The target is a helix-turn-helix DNA binding domain protein from unclassified Caudoviricetes, possibly a single domain of it.

Target sequence (residues unprefixed): MSTAPELSYDEIAALVGVSADTIRTYQKRAVANRRAGAPRPTDLPEPRRRVGQSPLWDGDEISEWIKARENRALAAREASA

Starting antibody Fv (heavy chain H: and light chain L:, each numbered sequentially): VH: QVQLVQSGAEVKKPGSSVKVSCKASGGSISDHVVSWVRQAPGQGLEWMGWIFIEFGSTNYAQKFQGRVIITADESSNTAYMELNSLKSEDTAVYYCAKFEGKDDDDDDDGVDEYDIIWGQGTMVTVSS VL: DIVLTQTPLSLPVSLGDQASISCRSSQSPYNKFDISLVHWYLQKPGQSPKLLIYKRFNRASGVPDRFSGSGSGTDFTLKISRVEAEDLGVYFCSQIGLGPGITFGAGTKLELK

Folding the sequences together gives this model.
Amino acid sequence: MSTAPELSYDEIAALVGVSADTIRTYQKRAVANRRAGAPRPTDLPEPRRRVGQSPLWDGDEISEWIKARENRALAAREASA
Amino acid sequence: QVQLVQSGAEVKKPGSSVKVSCKASGGSISDHVVSWVRQAPGQGLEWMGWIFIEFGSTNYAQKFQGRVIITADESSNTAYMELNSLKSEDTAVYYCAKFEGKDDDDDDDGVDEYDIIWGQGTMVTVSS
Amino acid sequence: DIVLTQTPLSLPVSLGDQASISCRSSQSPYNKFDISLVHWYLQKPGQSPKLLIYKRFNRASGVPDRFSGSGSGTDFTLKISRVEAEDLGVYFCSQIGLGPGITFGAGTKLELK
């Protein structure tokens, strides 16, 4: 069965239009939240696997992550209005 | 404020190559994706490829695979697009465009400042 | 590959009119990894494109509030509540696709009647 593409760090950063430092920050924060038992919908999801030292993410999980960030931005915008 | 300044217009013969430069000032060429986009006269925008220098990665549109080479020189803060085997259909204005996303570090809500900065464009004319 | 279909291709207006431009994606950005990264640009005559709306509904810095973006699923809309002379030009939408890359709509020329 066809599956969603796997995405590397650079592909995710390009997709959402952020810097290399920013996407690394998202990963650090997501790891810390998972370790604390408090993962958030806006946290970068866990990588599905690695090729060497390079993590790869599931494309569908990244799509859901982007939706979660957008939903949070909409909620914040509505609260301040 | 980041600005992108491109090299000047070029007139080329079919079968030759062109290399267009895109120099950043007021910020780094390397920290975000830089795309190359062209526009034939009276036509829409066509994505050619991108480079993400800090990750050492490039991606090319299928149409240009094998003819386009996108490179950068961090020491001069400049990206380059080379298009080979030129045809009259390659006559266009060529743009570089750089993402400028800025994370809001106060919170993880994902609300950022965001922009896409475009160079002024480089006219490349291919004529026999 | 994603195809973005813009309508109309030409939009004649009078100053002060409301204008509405449509961008339809062949794939839903919410159901694929290339989600709400639908952006809108204005290219004024003789100029480079300039970002107006990013990520569907966010106005870029310095963009007047008469510009608004909306949409969901595969259908996205740019609205201008009251057209001014400085708004004339060609409007493009864009989206990042499943194989890395950017797709643009064909453009909508906003011009005086």

All structures and binding effects described here are computed predictions, not measurements.

In the variant with F to Q at position H:99, the predicted interaction with the target is strengthened. This CDR-H3 phenylalanine rests against target G17, whereas the glutamine lies against A14 and hydrogen-bonds to its backbone. An amide plausibly suits this site because backbone groups near the end of a helix are open to polar partners. Elsewhere, H:D107 gains a salt bridge with target R29, and L:F57 loses a backbone hydrogen bond to R77. This variant becomes the running best.

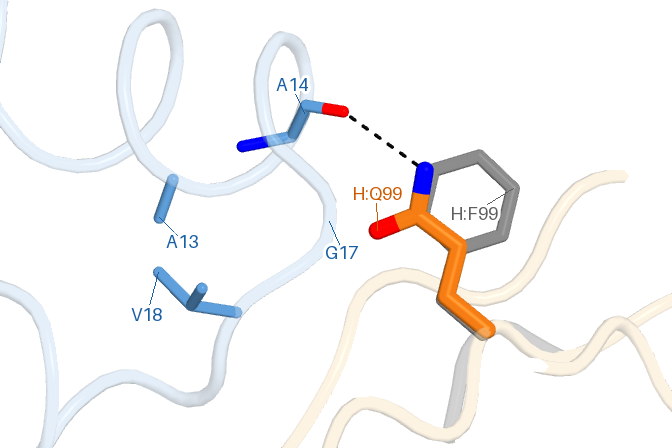
F to Q at position H:99 beside target A14 and G17, with the old side chain gray, the new one orange and target residues blue. Throughout, dashed lines are the polar contacts of just the one model drawn; the text follows the consensus of the predictions, so the two can differ.

When F to Y at position H:52 and G to N at position H:110 are introduced into the running best, predicted binding is greatly weakened. In CDR-H2, the phenylalanine packs against target D10, A13 and A20. The tyrosine keeps the packing at A13 and hydrogen-bonds to the backbone of V18 and A20, but H:D31 loses its own backbone bond to A20, so the hydroxyl may displace an existing partner. In CDR-H3, the asparagine loses the glycine's faint contact with target R69, R72 and A73. The two effects cannot be separated.

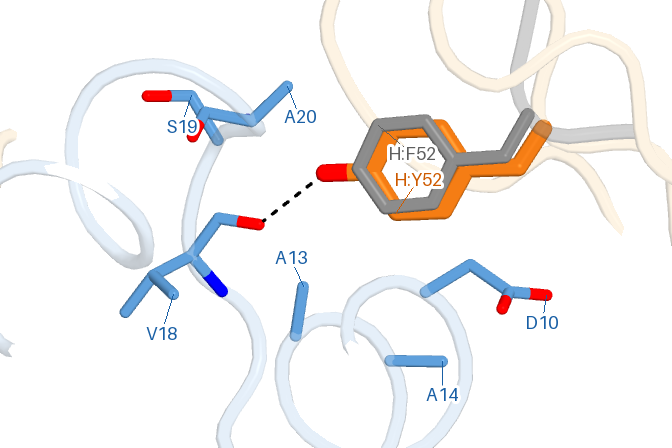
F to Y at position H:52, with target D10, A13, V18 and A20.

For F to Y at position L:57 with L to F at position L:98, the predicted classification is affinity-neutral. The CDR-L2 tyrosine only grazes target L74 and R77, against which the phenylalanine packs. In CDR-L3, the new ring keeps the leucine's hydrophobic contacts with target P5, L7 and L15 and also reaches G59. Neither substitution is retained.

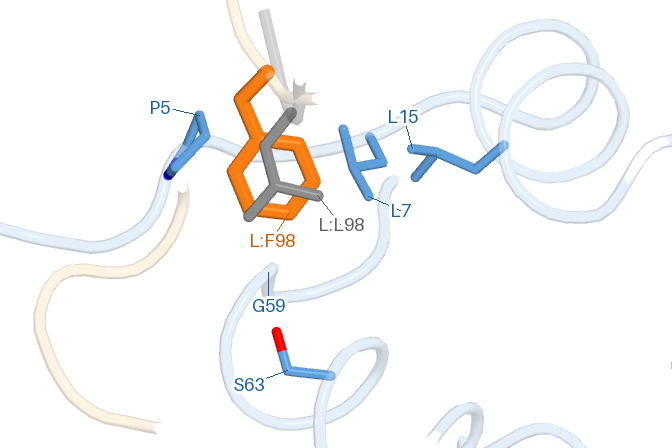
L to F at position L:98, with target P5, L7, L15 and G59.

Per the model, K to D at position H:102 lowers affinity for the target. The CDR-H3 lysine has no stable partner, while the aspartate packs against target V18 and S19 and hydrogen-bonds to S19 and T22. However, H:Q99 shifts its hydrogen bond from the backbone of A14 to that of G17, and H:D108 loses its salt bridge with R40 and its backbone bond to R72. The local gain appears to cost better interactions elsewhere in the loop, and the lysine stays.

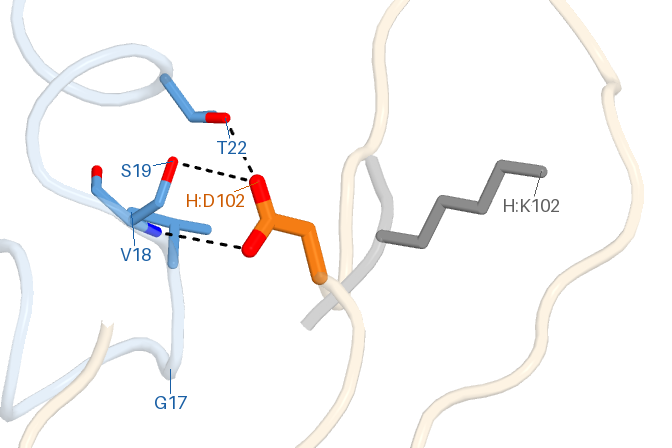
K to D at position H:102, with target V18, S19 and T22.

When V to P at position H:33 and S to A at position H:57 enter the running best, modelled binding declines. The CDR-H1 proline touches target A14 as the valine does, but the CDR-H2 alanine lacks the hydroxyl that bonds to target D10 and merely rests against it. The bond from H:Q99 to A14 also disappears. Either the missing hydroxyl or proline's constraint on the backbone could be responsible, and both substitutions are discarded.

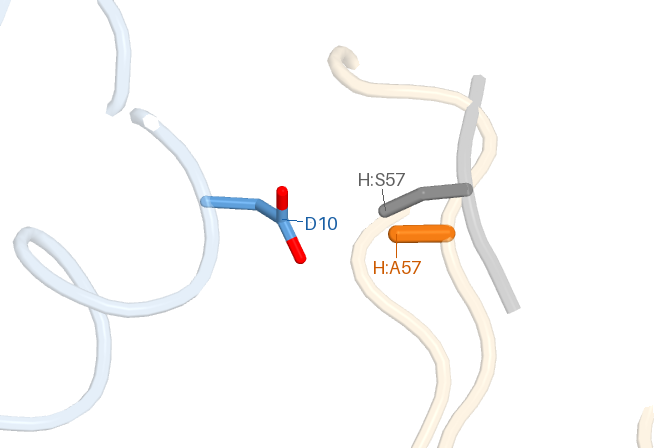
S to A at position H:57, with target D10.

After G to W at position H:110, computed binding appears unchanged. The glycine skims target R69, R72 and A73, and the much larger tryptophan only brushes A73. This CDR-H3 position seems to have room for bulk but no pocket to reward it, so the running best stands.

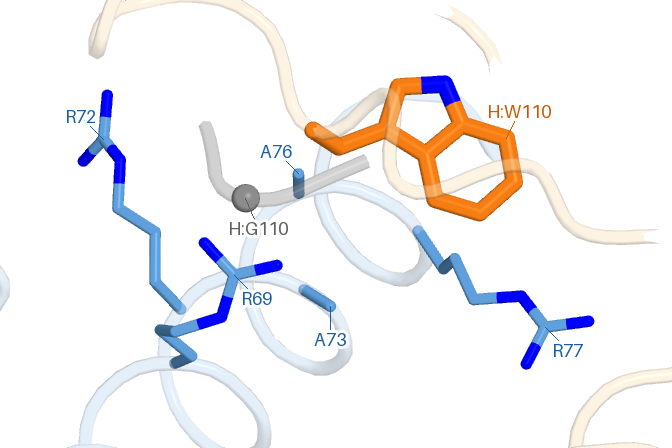
G to W at position H:110, with target R69, R72 and A73.

In the variant with F to Y at position L:57 alone, the predicted interaction is preserved. Packing against target L74 and R77 gives way to no persistent contact, and L:S36 loses its hydrogen bond to E70. These contacts therefore seem to contribute little. The substitution is not kept.

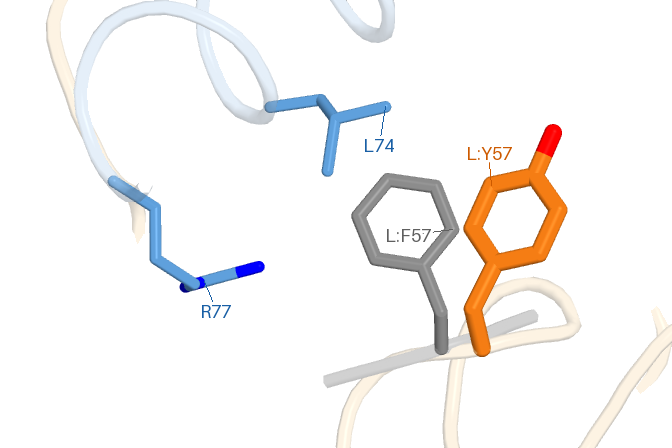
F to Y at position L:57, with target L74 and R77.

When S to F at position H:57 and D to S at position H:108 are introduced into the running best, predicted binding is much weaker. The phenylalanine replaces a hydrogen bond to target D10 with a nonpolar ring, generally a poor neighbor for a carboxylate. In CDR-H3, the serine loses the aspartate's salt bridge with target R40 and its backbone bond to R72. Either loss could matter, and a new salt bridge from H:E54 to R24 evidently does not compensate. The pair is dropped.

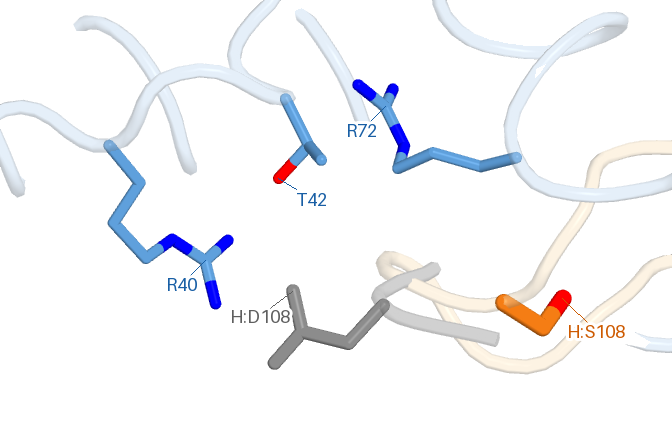
D to S at position H:108, with target R40, T42 and R72.

For L to F at position L:98 alone, the computed classification is affinity-neutral. The ring retains contact with target P5, L7 and L15 and adds G59 and S63, while H:D107 loses its salt bridge with R29. Leucine may already cover the useful part of this hydrophobic patch, and it remains in place.

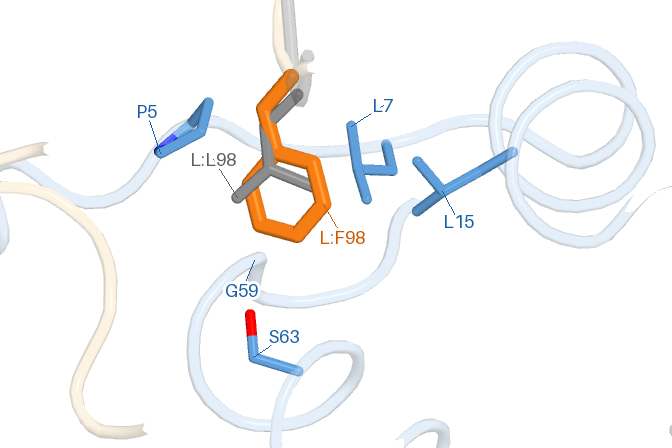
L to F at position L:98, with target P5, L7, L15, G59 and S63.

Per the model, V to I at position H:33 together with G to R at position L:99 boosts affinity. The isoleucine keeps the valine's contact with target A14 and offers a slightly larger nonpolar surface. In CDR-L3, the glycine has no lasting contact, whereas the arginine forms a salt bridge with target E11, against which L:L98 now also packs. Charge pairing and a closer fit over A14 are both plausible contributors, but neither is tested alone. Both substitutions pass into the running best.

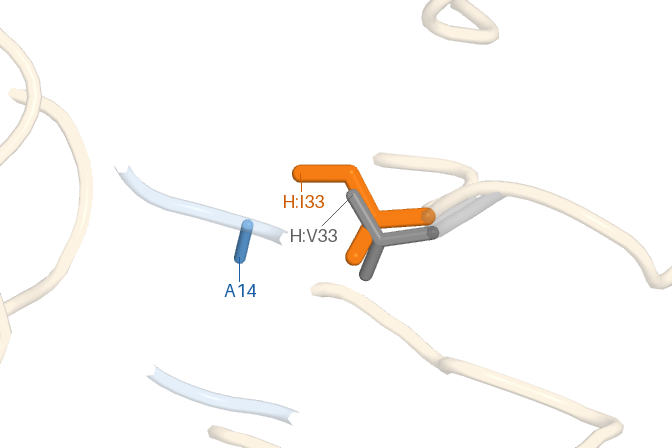
V to I at position H:33, with target A14.

When D to R at position H:109 is introduced into the running best, predicted binding holds steady. The CDR-H3 aspartate lightly touches target R72 and A73. The arginine forms a backbone-to-backbone hydrogen bond with A73, which makes no direct use of its charge, and H:D112 loses its salt bridge with R69. The charge at position H:109 seems unimportant, and the substitution is not carried forward.

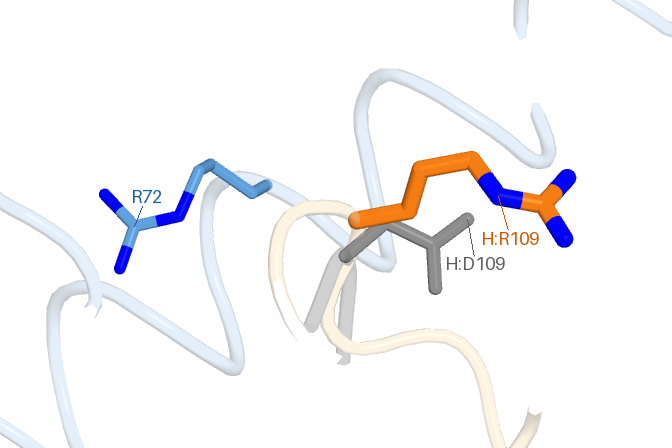
D to R at position H:109, with target R72.

After D to Y at position H:103 and D to N at position H:105, modelled binding appears unchanged. These CDR-H3 aspartates make only glancing contact with target T22 and R29, respectively. The tyrosine packs against T22 and Y26 and hydrogen-bonds to R29, while the asparagine has no regular partner. Packing of L:F33 and L:L98 against target L7 is lost, which may offset the gain. Both aspartates stay.

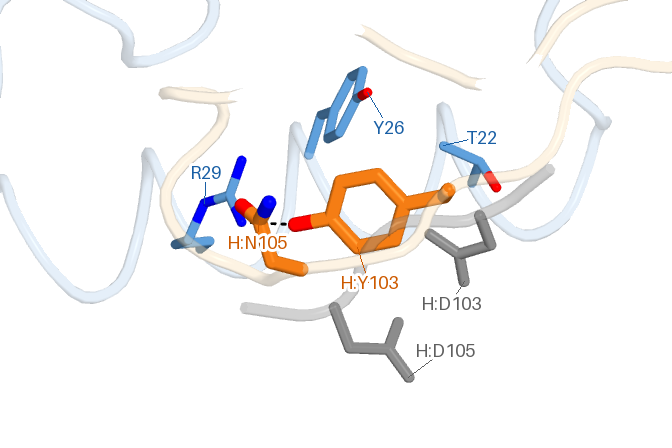
D to Y at position H:103 and D to N at position H:105, with target T22, Y26 and R29.

In the variant with D to N at position H:108 and F to M at position L:57, the computed interaction is preserved. In this running best, H:D108 only skims target R40, T42 and R72, so removing its charge presumably costs little, and the asparagine still brushes R72. The methionine keeps the phenylalanine's contact with target L74 but not those with A73 and R77, and L:K55 gains a salt bridge with E70. Neither substitution is adopted.

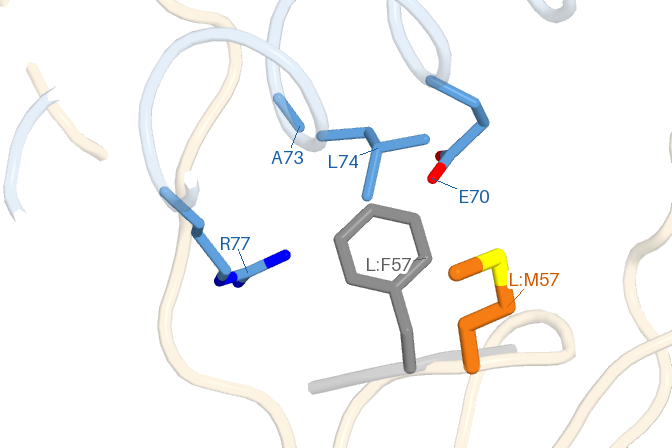
F to M at position L:57, with target A73, L74 and R77.

When D to M at position H:112 and F to L at position L:33 are introduced into the running best, predicted binding is improved. In CDR-H3, a salt bridge with target R69 gives way to faint methionine contacts with V16, G17, V18 and R69. In CDR-L1, the phenylalanine spans target P5, L7, L15 and G59, whereas the leucine touches only L15. These direct contacts do not explain the gain. The binder may settle differently, since L:I96 now packs against A14 and L:K55 pairs with E70, although that salt bridge also forms in the preceding neutral variant. This variant becomes the running best.

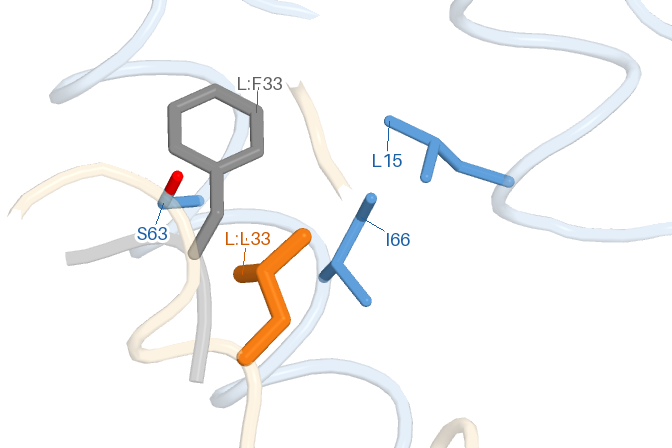
F to L at position L:33, with target L15, S63 and I66 and the old binder laid onto the new pose.

For F to Y at position H:52 with G to L at position L:97, the predicted classification is affinity-reducing. The tyrosine again bonds to the backbone of target V18 and A20, this time keeping the packing against D10, A13 and A20. The CDR-L3 leucine loses the glycine's slight contact with target L15, and neighboring L:I96 leaves A14. Both variants containing H:Y52 fare worse, which casts suspicion on the hydroxyl, although neither isolates it. The running best is unchanged.

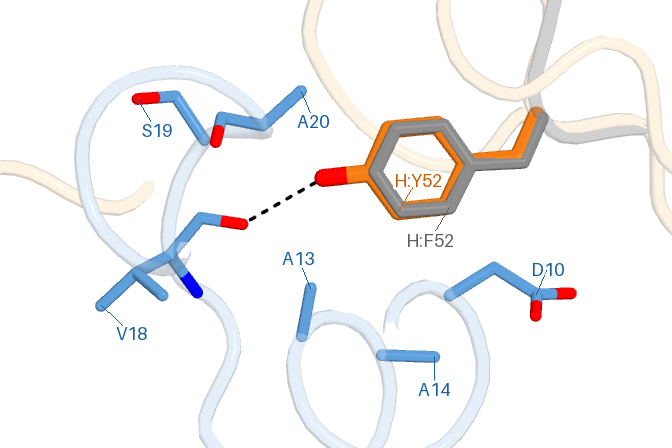
F to Y at position H:52, with target D10, A13, A14, V18 and A20.

Per the model, L to S at position L:33 with F to V at position L:57 does not appreciably alter affinity. The serine exchanges the leucine's contact with target L15 for packing against S63 and a hydrogen bond to its backbone. The short valine loses target R77 and scarcely reaches L74. New contacts from L:K32 to D60 and from L:I35 to S63 suggest that CDR-L1 has more than one workable seat. The pair is not retained.

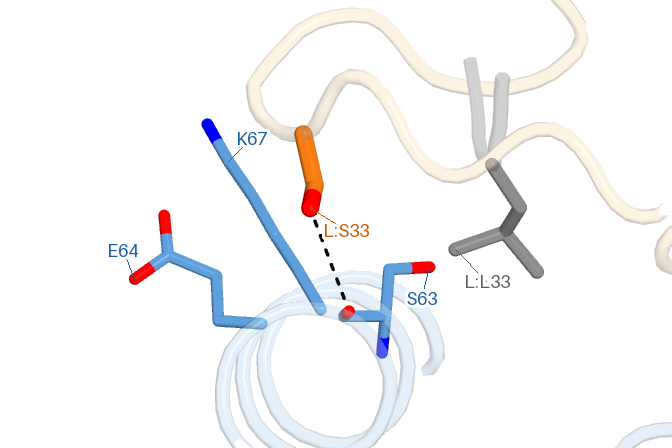
L to S at position L:33, with target S63, E64 and K67 and the old binder laid onto the new pose.

When H to Q at position H:32 and Y to F at position L:30 enter the running best, predicted binding holds steady. The CDR-H1 glutamine packs against target V18 and S19 as the histidine does, but lacks its bond to the S19 backbone. In CDR-L1, the phenylalanine loses only a marginal contact with target T3. H:D108 gains a salt bridge with R40 as H:E54 loses one with R24, so small changes may cancel. Neither substitution is kept.

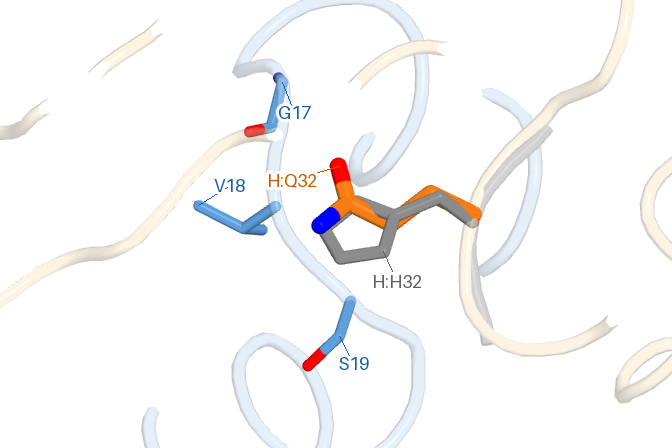
H to Q at position H:32, with target G17, V18 and S19.

The best design overall carries F to Q at position H:99, V to I at position H:33, G to R at position L:99, D to M at position H:112 and F to L at position L:33. It is predicted to bind far better than the starting Fv, and its interface is modelled with confidence.

Final sequence: VH: QVQLVQSGAEVKKPGSSVKVSCKASGGSISDHIVSWVRQAPGQGLEWMGWIFIEFGSTNYAQKFQGRVIITADESSNTAYMELNSLKSEDTAVYYCAKQEGKDDDDDDDGVMEYDIIWGQGTMVTVSS VL: DIVLTQTPLSLPVSLGDQASISCRSSQSPYNKLDISLVHWYLQKPGQSPKLLIYKRFNRASGVPDRFSGSGSGTDFTLKISRVEAEDLGVYFCSQIGLRPGITFGAGTKLELK

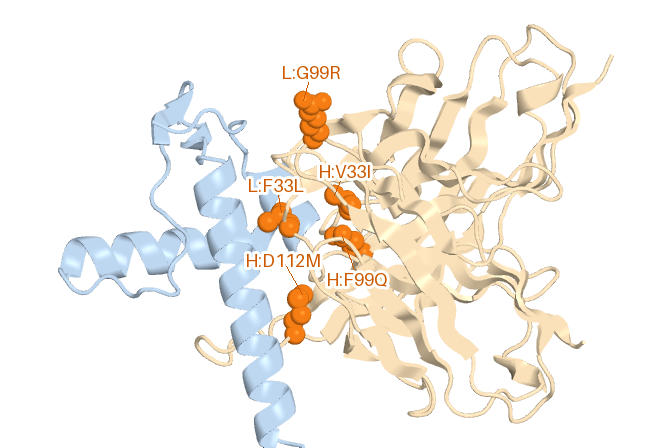
The whole final complex, with the target pale blue, the binder pale orange and side chains that differ from the start as orange spheres.

The predictions favor a binder that covers the target from D10 to A20 with nonpolar side chains while supplying polar partners to its backbone. H:I33, H:W50 and L:I96 surround target A14, H:F52 and H:F55 lie over D10 and A20, and L:L33, L:L37 and L:L98 meet L15. H:D31 and H:G101 pair backbone to backbone with A20 and G17, and H:S57 offers a small hydroxyl to D10. Glutamine at H:99, bonded to the A14 backbone, is the only substitution that improves predicted binding in isolation.

Around this core, the models pair acidic heavy-chain residues with target R24, R29 and R69, and L:K55 with E70. Isoleucine at H:33 with arginine at L:99, and methionine at H:112 with leucine at L:33, are supported only as pairs, and the arginine's salt bridge with target E11 is not among the final contacts. Positions L:57, L:98 and H:109 tolerate the replacements tried without predicted benefit.

The predictions disfavor aspartate at H:102. With less certainty, because each comes with another substitution, they also disfavor tyrosine at H:52 and nonpolar replacements for H:S57, and the accompanying H:N110, L:L97, H:P33 and H:S108 remain suspect too. Above all, they argue against adding local contacts at the expense of the existing bonds to target D10, A14 and A20.